A binder for this site on PqqD, the pyrroloquinoline quinone biosynthesis peptide chaperone from Roseobacteraceae, faced a mixed surface. Its strands and loops set leucine, valine and proline beside arginines and a glutamate, so the problem was to cover nonpolar groups without stranding charges away from water.

Target sequence: MSADGQPQRLIVTGDMALALPRHVQLRYNKPREMWLLLAPERVLTPDPIAVVVLEKCDGAKSLHDIAVELSETYAAPVERIEADVIDMMQDLADKGFLTRTEAP

Starting minibinder, 82 residues: SIFEKLTVNSSEEELRKASKEFFKEIDKKLKELKREIEESGSEEAEREYDFLEFVRKDAEKALKKGDKKKAVRILKTFHLYQ

Predicted structure:
């Protein structure tokens, strides 16, 4: 919560580890033959790269670490991938589909 | 389907019928998932069970509070991903 009592936007950074909240699920839907991002009151169809990133969001691995893994797969500069991952995750966080894991 | 035609303007009887069908379907799925977890220890089944249990609880709370808009949204959303 911010100093003025307004709900605070989660600002996504590369050093964060993110996870799906318990009320959100990423699921491959066989009848529709597509990935769905599910919440009780809405469904999203994430793009393929967002699915790859979300499958790696285990609450322990930072977005930087995820970007490193992806840079090896796609043979692209880690800094560029990290920026794209942060943008994708920021969008989902703004929609309420991601949560930051607390430090131990 | 009964869920596709459901809106916030639907009658109390229409909502009651859709709710009854929703709880029947979600309870059946939860039972199937519990068996799968017990038989195989599937982490995927555990995650789905936790998610659907949350959905069921959220729907039950909305109906109890008379929050028709939320209840309709939950019921229709559940139908979309079945």
């Amino acid at each position: 919560m911010s100093a003025d009592g307004q709900p605070q936007r989660l600002i996504v950074t590369g050093d964060m580890a993110l996870a799906l909240p318990r009320h959100v699920q990423l699921r491959y839907n066989k009848p529709r033959e597509m990935w769905l991002l599910l919440a009780p009151e809405r469904v999203l169809t994430p793009d393929p790269i967002a699915v790859v990133v979300l499958e790696k969001c285990d609450g322990a691995k930072s977005l930087h670490d995820i970007a490193v893994e992806l840079s090896e797969t796609y043979a692209a500069p880690v800094e560029r991938i990290e920026a794209d991952v942060i943008d994708m995750m920021q969008d989902l966080a703004d929609k309420g589909f991601l949560t930051r894991t607390e430090a131990p | 389907s009964i869920f596709e035609k459901l809106t916030v303007n639907s009658s109390e009887e229409e909502l009651r019928k859709a709710s009854k069908e929703f709880f029947k379907e979600i309870d059946k799925k939860l039972k199937e998932l519990k068996r799968e977890i017990e038989e195989s220890g599937s982490e995927e089944a555990e995650r789905e069970y936790d998610f659907l249990e949350f959905v069921r609880k959220d729907a039950e709370k909305a109906l109890k509070k008379g929050d028709k808009k939320k209840a309709v949204r939950i019921l229709k959303t559940f139908h979309l991903y079945q």

All structures and binding outcomes here were computed rather than measured.

## Trial 1: D58->E

Binder D58, on helix 2, sat near the like charge of target E41. Predictions placed glutamate about level with the running best, so the starting design stayed. E58 made no lasting target contact, and any relief from repulsion brought no evident benefit.

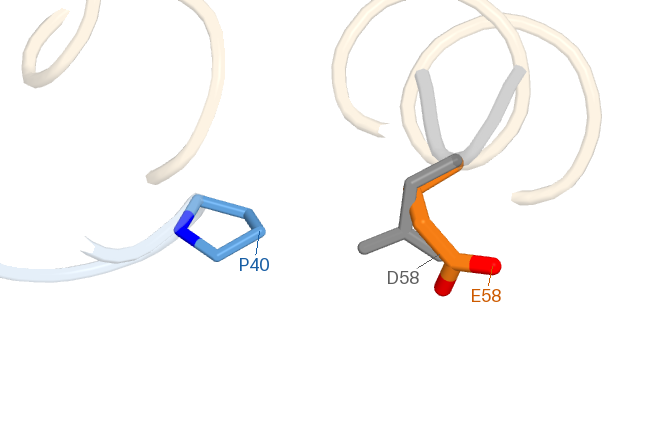
D58->E near target P40, with the old side chain gray, the new one orange and the target blue. The close-ups each come from a single predicted structure, whose polar contacts are dashed; the description keeps to bonds found in a majority of the models.

## Trial 2: V55->A

Binder V55, on helix 2, rested against target P40. With alanine, the complex was predicted to form about as readily, and valine stayed. A55 still reached P40, suggesting that a small side chain sufficed.

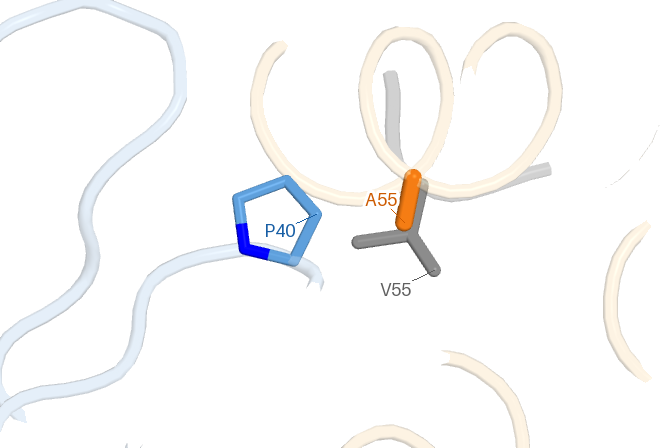
V55->A beside target P40.

## Trial 3: D27->N and A71->L

Neither binder D27 on helix 1 nor A71 on helix 3 touched the target consistently. Predicted binding after both substitutions was far better, and this design became the running best.

Neither new residue made steady contact either, but target R22 gained a salt bridge with binder D50 and a backbone-to-backbone hydrogen bond with binder F51. The pair may have adjusted how the helices sat together, though neither substitution could be credited alone.

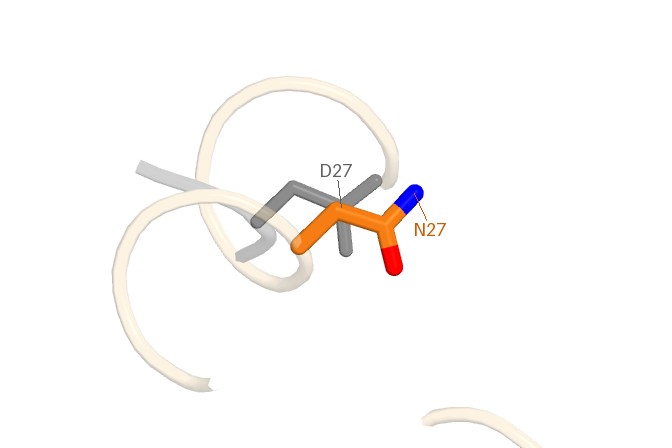
D27->N, with no target residue near enough to draw.

## Trial 4: Y81->F

Binder Y81, on helix 3, lay against target R27 and L38, with a backbone hydrogen bond to R27. Phenylalanine was flagged for a large predicted affinity loss and set aside. The binder could no longer be placed reliably on the target. Only a hydroxyl had been removed, and the contacts did not explain its apparent importance.

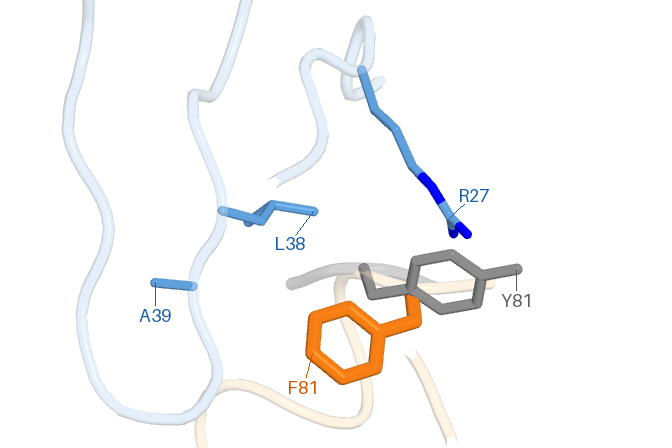
Y81->F with target R27, L38 and A39.

## Trial 5: E48->L and D50->G

On helix 2, binder E48 and D50 formed salt bridges with target R27 and R22, respectively. Predictions put the double substitution far below the running best. L48 still touched R27, while G50 lost steady contact. Removing both charge pairs probably hurt, and glycine may have loosened the helix, but these effects could not be separated.

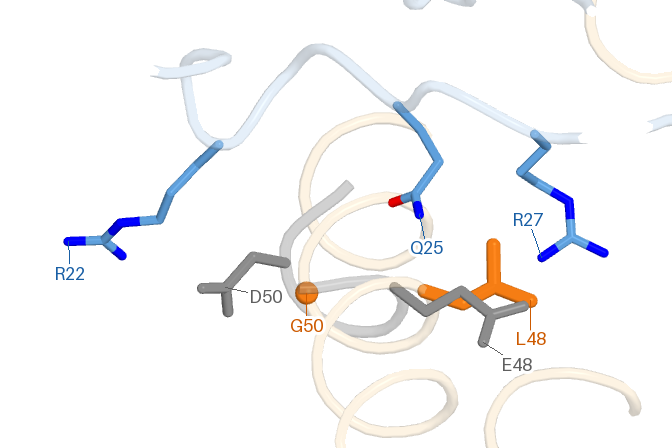
E48->L and D50->G with target R22, Q25 and R27.

## Trial 6: F54->Y

Binder F54, on helix 2, leaned on target R22 and H23. With tyrosine, the complex was expected to form less readily. Y54 kept both contacts, but binder F51 lost its backbone hydrogen bond to R22. A polar hydroxyl may have been awkward to accommodate here.

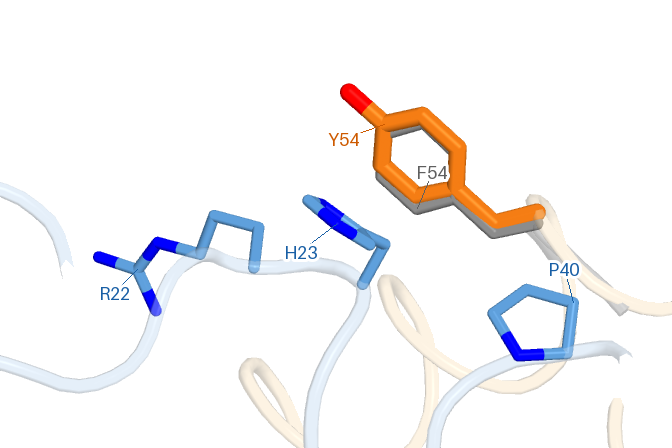
F54->Y with target R22, H23 and P40.

## Trial 7: F54->A

This substitution removed the binder ring that touched target R22 and H23. Modelled binding was on par with the running best, which kept F54. A54 touched only H23, so the ring appeared dispensable, and tyrosine's cost more likely came from what it added.

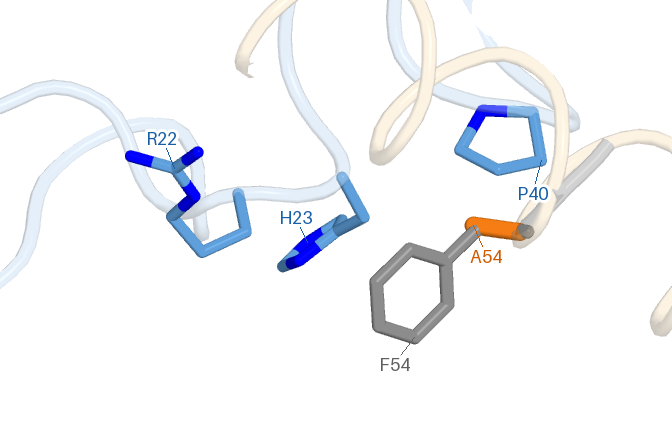
F54->A with target R22, H23 and P40.

## Trial 8: V55->Y

Binder V55, against target P40, was exchanged for a much larger residue. The prediction flagged a large drop in affinity. Y55 touched target A39 and P40 and hydrogen-bonded to the A39 backbone, but binder F51 lost its A39 contact and its bond to target R22. Since alanine had been tolerated earlier, crowding was a plausible cause.

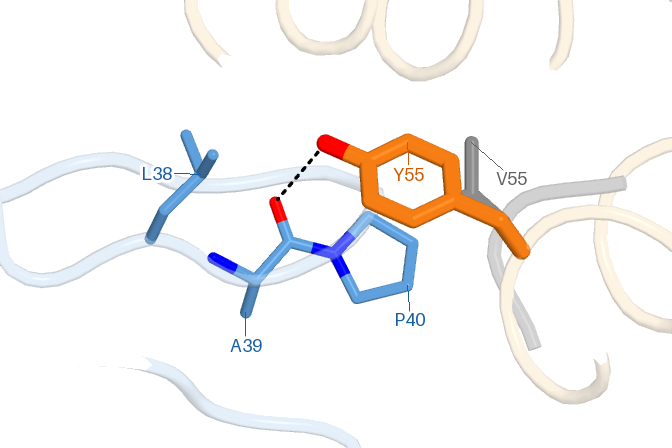
V55->Y with target L38, A39 and P40.

## Trial 9: L80->D

Binder L80, on helix 3, nestled against target R32 and V43 and made a backbone hydrogen bond to N29. Aspartate ranked far below the running best in predicted binding. D80 made only a backbone hydrogen bond to R32. A short, charged side chain probably could not replace leucine's nonpolar surface.

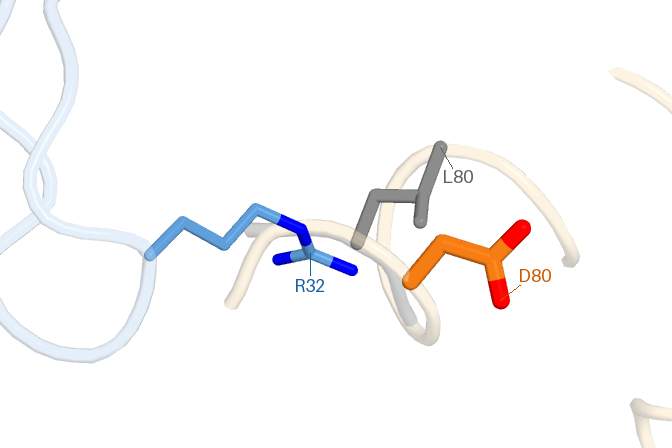
L80->D near target R32, with the old binder laid onto the new pose.

## Trial 10: D58->N

In the running best, binder D58 touched target P40. With asparagine, the complex was predicted to form far less readily. N58 had no steady contact, but neither had the tolerated E58, so contact loss alone was a poor explanation. Negative charge may have mattered, although glutamate was tested in the starting design.

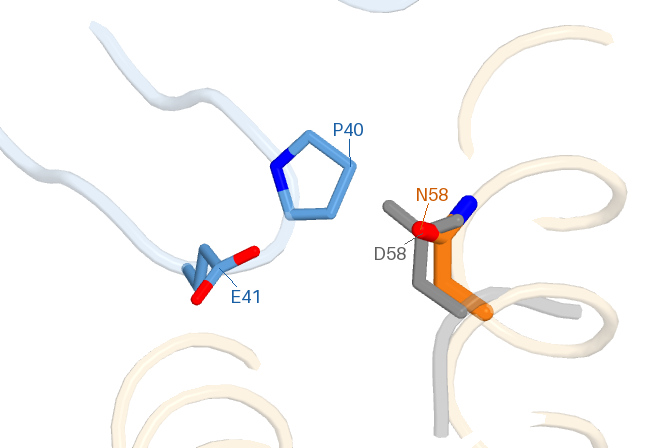
D58->N with target P40 and E41.

## Trial 11: R47->Q

Binder R47, on helix 2, lay against target R22 despite their shared positive charge. Computed binding with glutamine was far worse than that of the running best. Q47 only grazed target Q25. Arginines can stack their flat ends together, and such packing may have outweighed the repulsion.

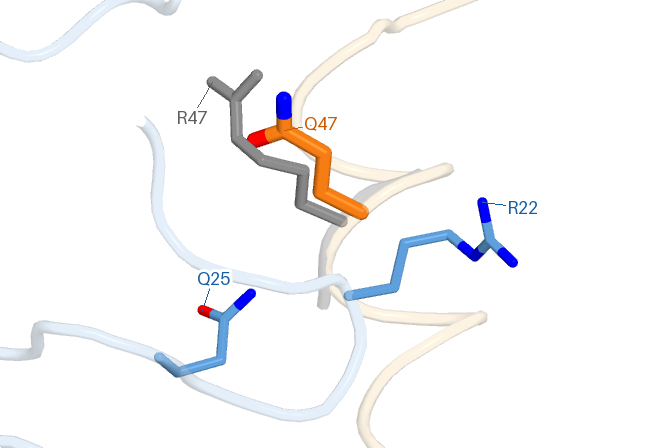
R47->Q with target R22 and Q25.

## Trial 12: F54->E

An acid replaced the binder's ring beside target R22 and H23. It was flagged for a predicted loss of affinity. E54 touched target H23 and P40 without forming a salt bridge to R22, and binder F51 lost its backbone bond there. As with tyrosine, a polar group seemed unwelcome.

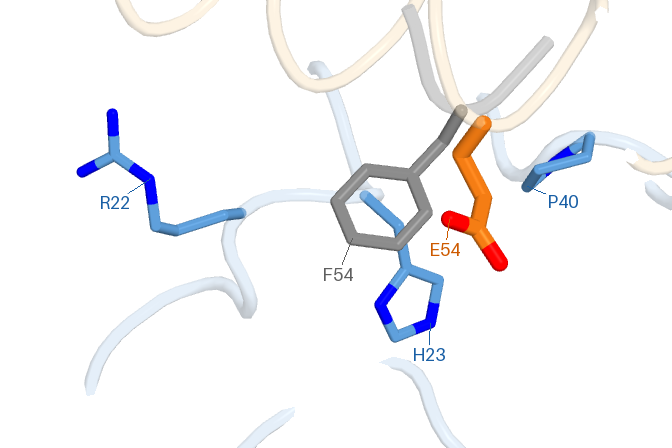
F54->E with target R22, H23 and P40.

## Trial 13: Y81->Q

Glutamine replaced binder Y81, the neighbor of target R27 and L38. Predictions placed it far below the running best. Q81 still touched L38 but lost both the packing and the backbone bond with R27. Together with the phenylalanine result, this suggested that the position needed both ring and hydroxyl.

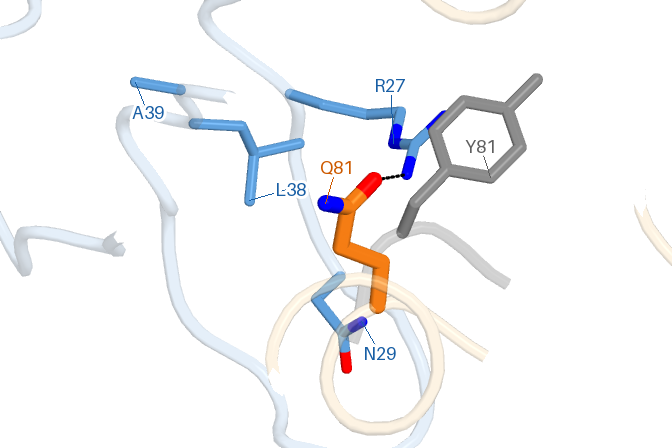
Y81->Q with target R27, N29, L38 and A39.

## Trial 14: L80->E

Binder L80, in contact with target N29, R32 and V43, became glutamate. The complex was expected to form far less readily. E80 made a salt bridge with R32 but let go of N29 and V43, while binder D50 lost its bridge to target R22. As with aspartate, charge seemed a poor trade for nonpolar packing.

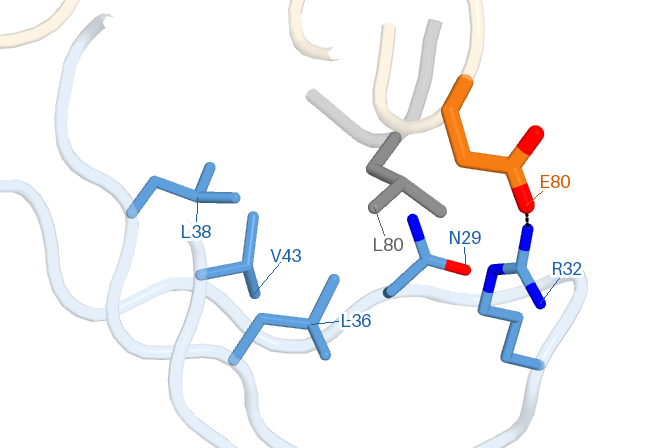
L80->E with target N29, R32, L36, L38 and V43.

## Trial 15: R47->F and F54->E

Binder R47 and F54 both touched target R22, and F54 also met H23. Predicted binding after the two substitutions was far worse than that of the running best. No reliable arrangement of the complex emerged. F54->E alone had cost less, suggesting that replacing R47 added to the damage.

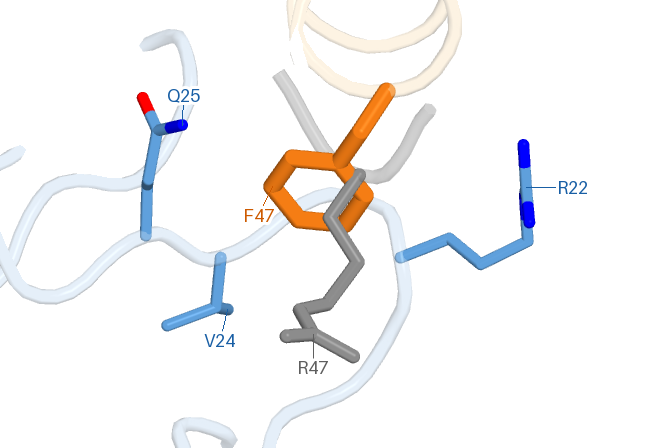
R47->F with target R22, V24 and Q25.

## Trial 16: T77->V

Binder T77, on helix 3, touched target P40 and V43 and hydrogen-bonded to the P40 backbone. Valine was flagged for a predicted affinity gain, and this design became the running best.

V77 settled against target L38, P40, E41 and R42. Binder L80 also reached target L36, while binder Y81 lost contact with L38. Valine has a methyl where threonine has a hydroxyl, and the added nonpolar packing probably outweighed the lost hydrogen bond.

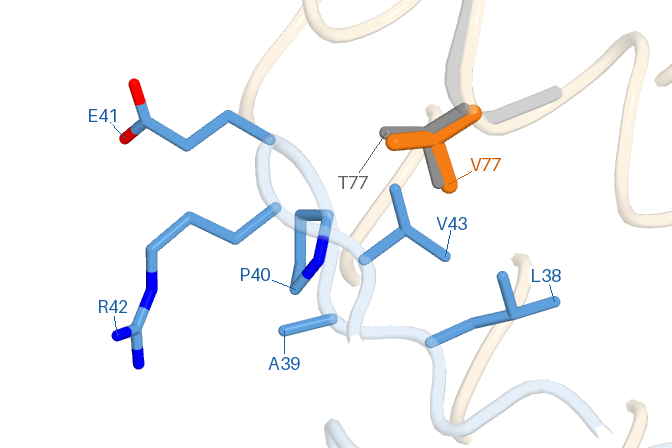
T77->V with target L38, A39, P40, E41, R42 and V43.

## Trial 17: F54->K

Binder F54 still lay against target R22 and H23. Predictions put lysine below the running best, so phenylalanine stayed. K54 touched target H23 and P40, and binder D58 lost its P40 contact. With both charges and tyrosine disfavored but alanine tolerated, polarity was the likeliest common problem.

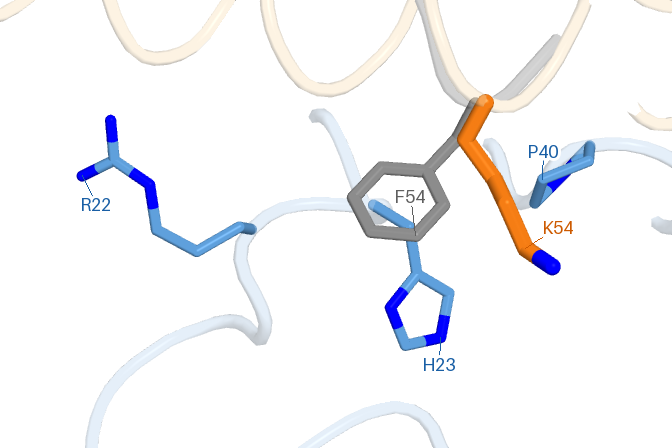
F54->K with target R22, H23 and P40.

## What this target wants

The best design carried D27->N, A71->L and T77->V. It had a confidently modelled interface and was predicted to bind far better than the start.

Final sequence: SIFEKLTVNSSEEELRKASKEFFKEINKKLKELKREIEESGSEEAEREYDFLEFVRKDAEKALKKGDKKKLVRILKVFHLYQ

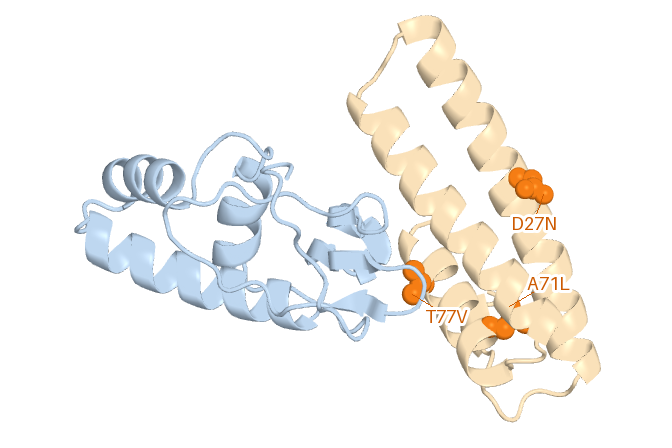
The final complex, with the target pale blue, the binder pale orange and side chains that differ from the start as orange spheres.

On binder helix 3, the predictions favored valine at 77 against the target's L38 to R42 stretch, leucine at 80 against R32, L36 and V43, and tyrosine at 81 against R27. Binder K70 and R73 formed salt bridges with target E41, though neither was varied.

On helix 2, binder F51, also never varied, covered target H23 to Q25, L38 and A39 and bonded to the R22 backbone. Around it, the predictions favored arginine at 47, the acids at 48 and 50 (tested together) facing target R27 and R22, a nonpolar residue at 54, a small one at 55 and an acid at 58. Away from the interface, they favored binder N27 and L71 as a pair.

The predictions argued against polar groups at binder position 54, bulk at 55, acids at 80, and phenylalanine or glutamine at 81. They also warned against removing a charge merely because a like charge sat nearby, or giving up established packing for a new salt bridge or hydrogen bond.